The target is a zinc-binding protein from Planctomycetota.

Target sequence: MADKCSCGEKTVLFYACSGGANVAEIADKAARRLMFEGKGAMFCLAGIAAGIQGMIRQAKDAGVNLVIDGCSMDCAKKIFDAAGIANYRYVRVTDLGIEKVKGVHCTDEQVERVVAKAYEALGTTT

Starting nanobody, numbered sequentially rather than by an antibody scheme: EVQLVESGGRLVRTGGSLRLSCAASGFTSDIDAVGWFRQAPGKEREVVAAIYLRDGDTTHASFVKGRFTISRDNAKNTVYLQMNSLKPEDTAVYYCAARRAPFGRGSEESGYWGQGTQVTVSS

A model of the two together, with the target as the first chain:
């Protein structure tokens, strides 16, 4: 069935970097937490990087995209820039004082800190 | 104040090469990238390439990969776009733009734009 009455609500999309270090796990878990808290949908960063035009169009048409990188390599930011998507807010996990460590799981507290920063970046108070 | 002035656009034949220059001045510390964009008549403006000022890394759009190279001369505060193997579909006005870092919360102004320089590729 076609949904014909969804036009008034702005979409918020979340994208997280990928990798084996704890900071990438934090980025992914933060994006998922935001989605499960009802703040938007987590979308595929790999599709943007691969140049899938429907996904790029969806990102450009979104009300706002939240891009979460783990470390200063800024992979997700550079993927968005290369695709020409400018309507995004940005969080880098290591900017919150969280050290990048390979082979170590993140903690829930670290994910909560990134989620809080994400709310700030999106301008959603409380 | 941030100023960007493009130059070097002209008419070239298919298969030819051209180098565009973007003279930059007045950068503040929150400028994180300089990019080249293009807009053909009747089409949306699209990113061509970007260079990041902090680490010197570059990105290129897939439609120009292997043909165009962005670079920067820090001493002259100039960003270049080397354009090789030019095709008629590369005909457009090319713009240099500087971007503020997209950190934090709320909406911010996207950045600063030059006036554009015309590139025309003939068959």
């Amino acid at each position: 069935m076609a949904d014909k009455c969804s036009c008034g609500e702005k979409t918020v999309l979340f994208y997280a970097c990928s990798g084996g270090a704890n900071v990438a796990e934090i980025a992914d878990k933060a994006a998922r937490r935001l989605m499960f808290e009802g703040k938007g949908a987590m979308f595929c960063l790999a599709g943007i990087a691969a140049g899938i035009q429907g996904m790029i169009r969806q990102a450009k048409d979104a009300g706002v995209n939240l891009v979460i990188d783990g470390c200063s390599m800024d992979c997700a930011k550079k993927i968005f820039d290369a695709a020409g998507i400018a309507n995004y807010r940005y969080v880098r996990v290591t900017d919150l004082g969280i050290e990048k460590v390979k082979g170590v799981h993140c903690t829930d507290e670290q994910v909560e800190r990134v989620v809080a920063k994400a709310y700030e970046a999106l301008g959603t108070t409380t | 104040e941030v100023q960007l002035v493009e130059s070097g656009g002209r008419l070239v034949r298919t298969g030819g090469s051209l180098r565009l220059s973007c003279a930059a001045s007045g950068f503040t510390s929150d400028i994180d990238a300089v990019g080249w964009f293009r807009q053909a008549p009747g089409k949306e403006r699209e990113v061509v390439a970007a260079i990041y000022l902090r680490d010197g890394d570059t990105t290129h759009a897939s439609f120009v990969k292997g043909r165009f190279t962005i670079s920067r001369d820090n001493a002259k505060n100039t960003v270049y776009l080397q354009m090789n193997s030019l095709k008629p579909e590369d005909t457009a006005v090319y713009y240099c733009a500087a971007r503020r870092a997209p950190f934090g919360r709320g909406s911010e102004e996207s950045g600063y734009w030059g006036q554009g320089t015309q590139v025309t590729v003939s068959s």

All structures and outcomes here are computed predictions, not assay measurements.

The first variant is P102G in CDR3, where the binder's proline rests against target K77 and Y90. The predicted effect on binding is strongly favorable. The pose shifts, and G102 makes a backbone-to-backbone hydrogen bond with target Y90. Binder G104 pairs the same way with target Y88, binder F103 settles against target R89, and binder A101 gains a backbone hydrogen bond to target K77. Proline has no amide hydrogen and restricts the backbone, so glycine probably frees the loop to line up along the target's strand. This variant becomes the current lead.

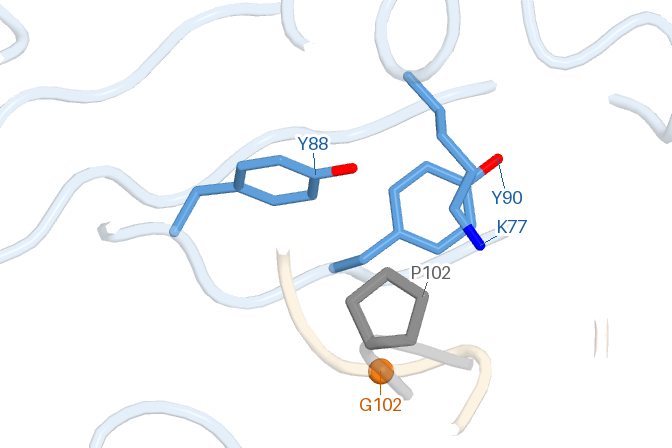
P102G with target K77, Y88 and Y90, showing the old side chain in gray, the new residue in orange and target residues in blue. In every panel, a dashed line is a polar contact in that particular model; the discussion ignores those that don't recur across predictions.

Next door in CDR3, A101P replaces the alanine whose backbone bonds to target K77. Given this replacement, the variant is expected to fall short of the current lead in binding. The hydrogen bond survives, and binder Y52 even gains packing against target D81, so the contacts do not explain the drop. Proline may strain the loop. A101 stays.

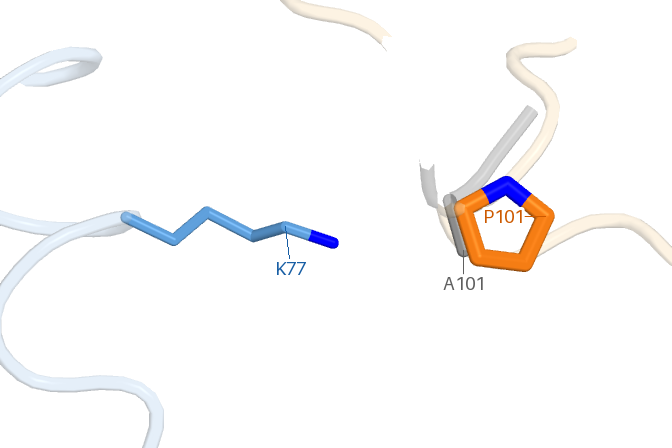
A101P beside target K77.

G104S adds a small side chain to the CDR3 glycine that pairs with the backbone of target Y88. If we introduce it, the prediction is much looser binding. The nanobody adopts a different pose, with S104 only grazing target E120 and A121. The strand pairing likely needs the tight fit or backbone angles that glycine allows, and G104 is kept.

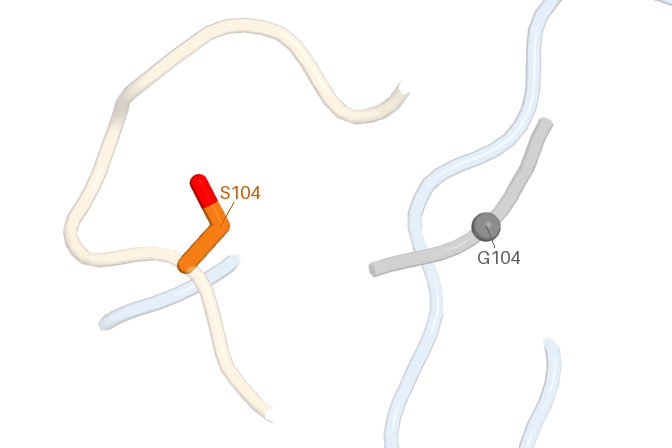
G104S, with the old binder laid onto the new pose and no target residue near enough to draw.

In CDR2, Y52E replaces a tyrosine that lies against K78 and hydrogen-bonds to D81, both on a target helix. Benchmarked against the current lead, this variant ranks far lower for predicted binding. It has no reliable pose from which to read contacts. Plausibly, glutamate both gives up the ring's packing and brings a negative charge toward target D81.

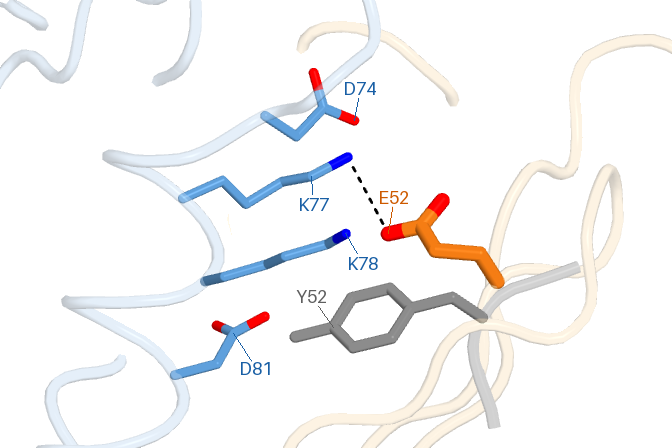
Y52E with target D74, K77, K78 and D81.

D57Y, also in CDR2, swaps an aspartate that forms a salt bridge with target K78 for an aromatic residue. The computed effect on binding is unfavorable. The tyrosine still reaches that lysine, but only to lean on it, and binder R54 is no longer close to the like charge of target R92. Packing seems a poor substitute for a charge pair here, so D57 stays.

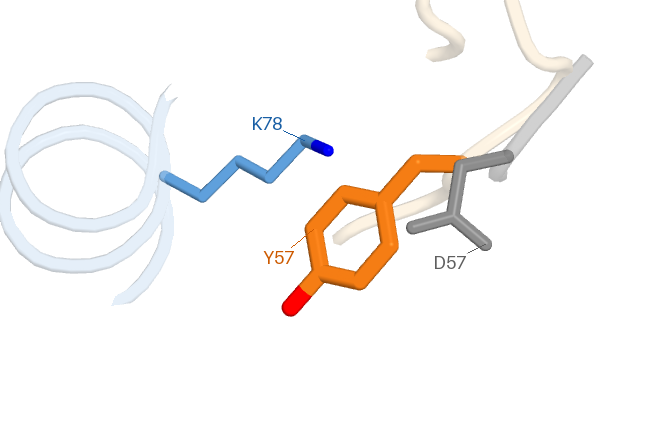
D57Y next to target K78.

R99K changes a CDR3 arginine that forms a salt bridge with target D81 and a hydrogen bond with target Y88, while sitting near the positive target K77. With lysine there, expected binding falls far below that of the current lead. The model cannot place the binder with confidence. Since the charge is unchanged, what probably matters is arginine's reach and its broad guanidinium group, which can serve neighboring partners at once.

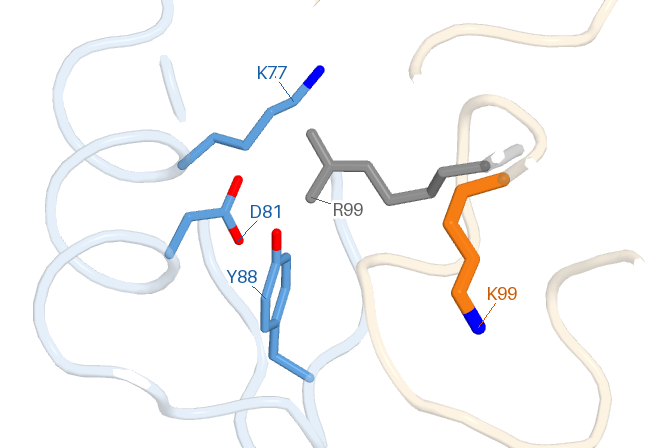
R99K with target K77, D81 and Y88.

Over in CDR1, D32S replaces the aspartate that is salt-bridged to target K77. Make this change and the modelled binding is much weaker. No dependable binding arrangement emerges. Serine is shorter and neutral, so it presumably cannot hold that lysine or offset its charge next to binder R99.

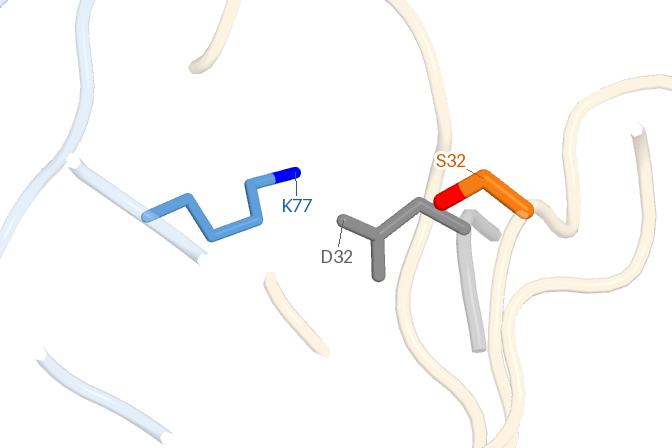
D32S beside target K77.

R54Y alters a CDR2 arginine that touches target S72 and sits close to another positive residue, target R92. Compared with the current lead, the variant ranks much lower in predicted binding. Its placement on the target is uncertain. Any relief of charge repulsion is apparently outweighed, perhaps because a rigid ring cannot fit against the target loop as the flexible arginine does.

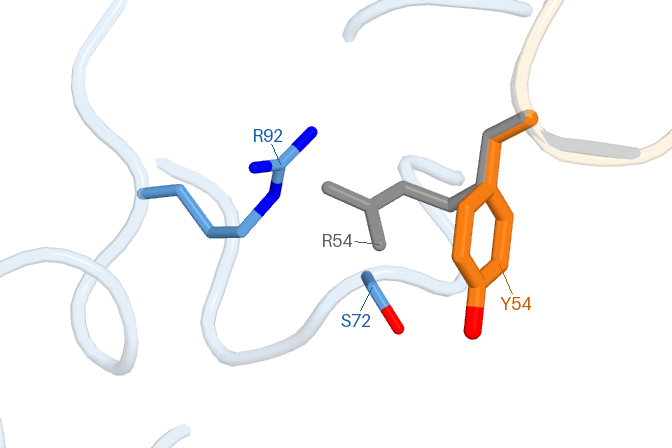
R54Y with target S72 and R92, the variant laid onto the earlier design's pose.

Back in CDR3, R105N replaces an arginine that lies against target D81 and forms a salt bridge with it. The predicted effect is unfavorable for binding. Asparagine makes only glancing contact with target D81 and A86, so it seems to surrender the arginine's interactions without supplying anything in return. The current lead is unchanged.

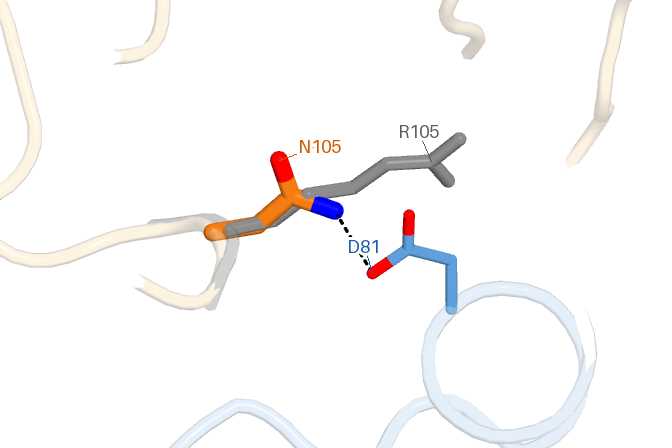
R105N near target D81.

Y52W puts a larger aromatic in place of the CDR2 tyrosine that contacts target K78 and D81. Given tryptophan, the variant is expected to trail the current lead in binding by a wide margin. The predicted complex is too uncertain to interpret. The bulkier ring may not fit against the helix, and its hydrogen-bond donor sits in a different place from tyrosine's hydroxyl.

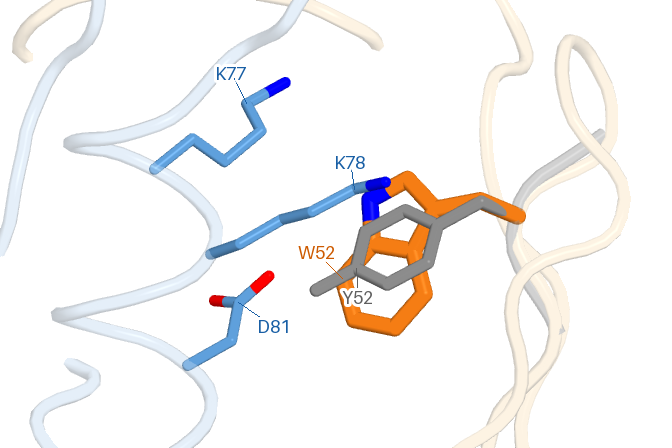
Y52W with target K77, K78 and D81, the variant superposed on the earlier design's pose.

Y52M trades the same tyrosine, with its ring on target K78 and its hydrogen bond to target D81, for a flexible hydrophobic side chain. If we introduce it, predicted binding is far looser. The binder finds no convincing pose. Methionine has neither a flat ring nor a hydroxyl, which suggests that hydrophobicity alone is not enough.

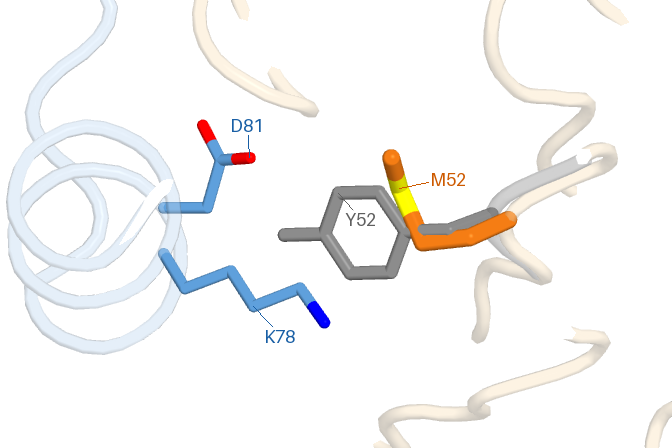
Y52M with target K78 and D81, the variant overlaid on the earlier design's pose.

D55E lengthens a CDR2 aspartate that forms a salt bridge with target K78. Set against the current lead, this variant ranks far lower for computed binding. There is no trustworthy pose to inspect. The charge is the same, so the likely problem is geometry, with the extra methylene moving the carboxylate out of position or disturbing the CDR2 turn.

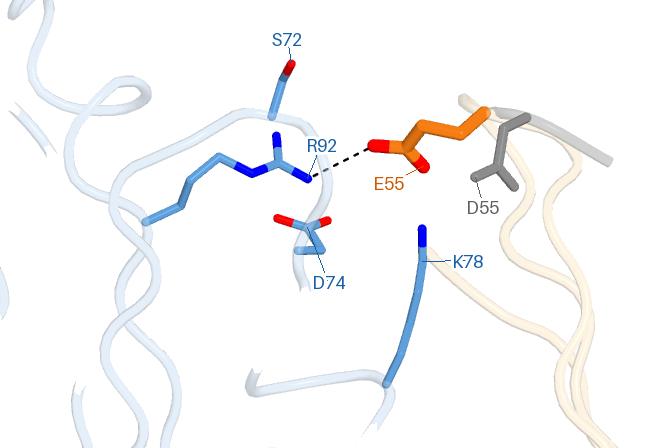
D55E with target S72, D74, K78 and R92.

Y52F removes just the hydroxyl from the tyrosine that rests on target K78 and bonds to target D81. The modelled effect on binding is strongly unfavorable. Even with the ring retained, the docking is unreliable. This points to the hydroxyl's bond with target D81 as a key interaction, consistent with the glutamate, tryptophan and methionine results. Y52 stays.

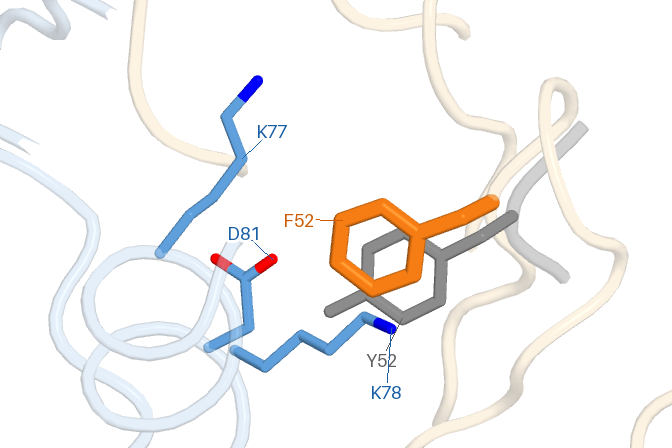
Y52F with target K77, K78 and D81.

R105G strips the side chain from the CDR3 arginine that packs and pairs its charge with target D81. With this replacement, the variant is expected to far surpass the current lead in binding. The pose shifts, and G105 makes a backbone-to-backbone hydrogen bond with target A86. In the binder's framework, F37 now touches target A86, while E44 forms a salt bridge with target R57 and lies against target K60. The backbone bond from binder A101 to target K77 is lost.

Asparagine also gave up the salt bridge at this position and ranked lower, so the benefit probably comes from glycine itself, which may let the loop lie closer and draw the framework in. P102G/R105G becomes the current lead.

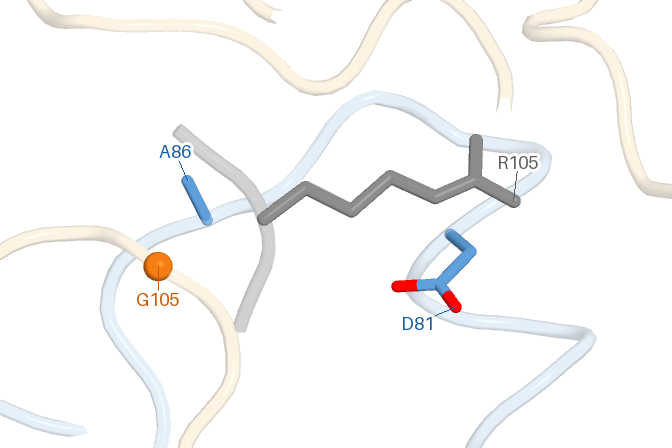
R105G with target D81 and A86.

On that background, R54D reverses the charge of the CDR2 arginine, which touches target S72, hydrogen-bonds to its backbone and remains near target R92. If we make this replacement, the prediction is much weaker binding. No well-defined pose results. An acid looks attractive beside target R92, but aspartate is short and its side chain cannot donate that hydrogen bond. As with tyrosine, losing arginine's fit against target S72 is the likely cost.

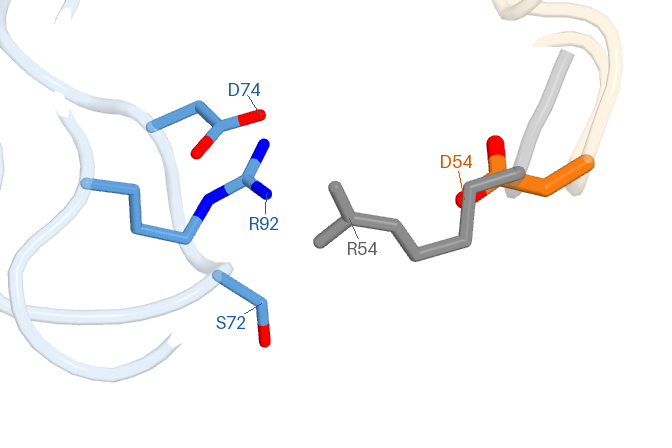
R54D with target S72, D74 and R92, the variant laid onto the earlier design's pose.

The best design overall is P102G/R105G, which ranks far above the start for predicted binding and has a confidently modelled interface.

Final sequence: EVQLVESGGRLVRTGGSLRLSCAASGFTSDIDAVGWFRQAPGKEREVVAAIYLRDGDTTHASFVKGRFTISRDNAKNTVYLQMNSLKPEDTAVYYCAARRAGFGGGSEESGYWGQGTQVTVSS

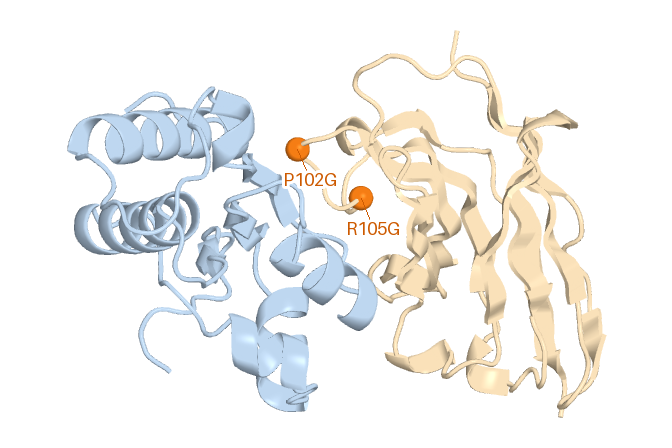
The whole final complex, with the target in pale blue, the binder in pale orange and the changed positions, P102G/R105G, as orange spheres.

Against this target, the predictions favor a CDR3 that binds largely through its backbone. Binder G102 pairs with target Y90, binder G104 with target Y88, and binder G105 and G106 with target A86. Glycine outranks every alternative tried at 102, 104 and 105, and alanine is preferred to proline at 101.

The target's charged helix calls for precisely placed polar side chains. On the binder, that means aspartate at 32 for target K77, aspartates at 55 and 57 for target K78, and tyrosine at 52 and arginine at 99 for target D81. Arginine is also favored at binder position 54, against target S72, despite the nearby positive charge. Binder F103 and E109 meet target R89, binder E44 and E46 pair with target R57 and K60, and binder F37, V47, T59, S62 and F63 cover the target stretch from D81 to A86, although no variant tests these positions.

The predictions argue against stiffening or adding bulk to the strand-pairing part of CDR3, trading the aspartates' salt bridges for neutral contacts, and assuming that a conservative replacement is safe. Y52F, R99K and D55E each keep the ring or the charge, and each is predicted to weaken binding sharply.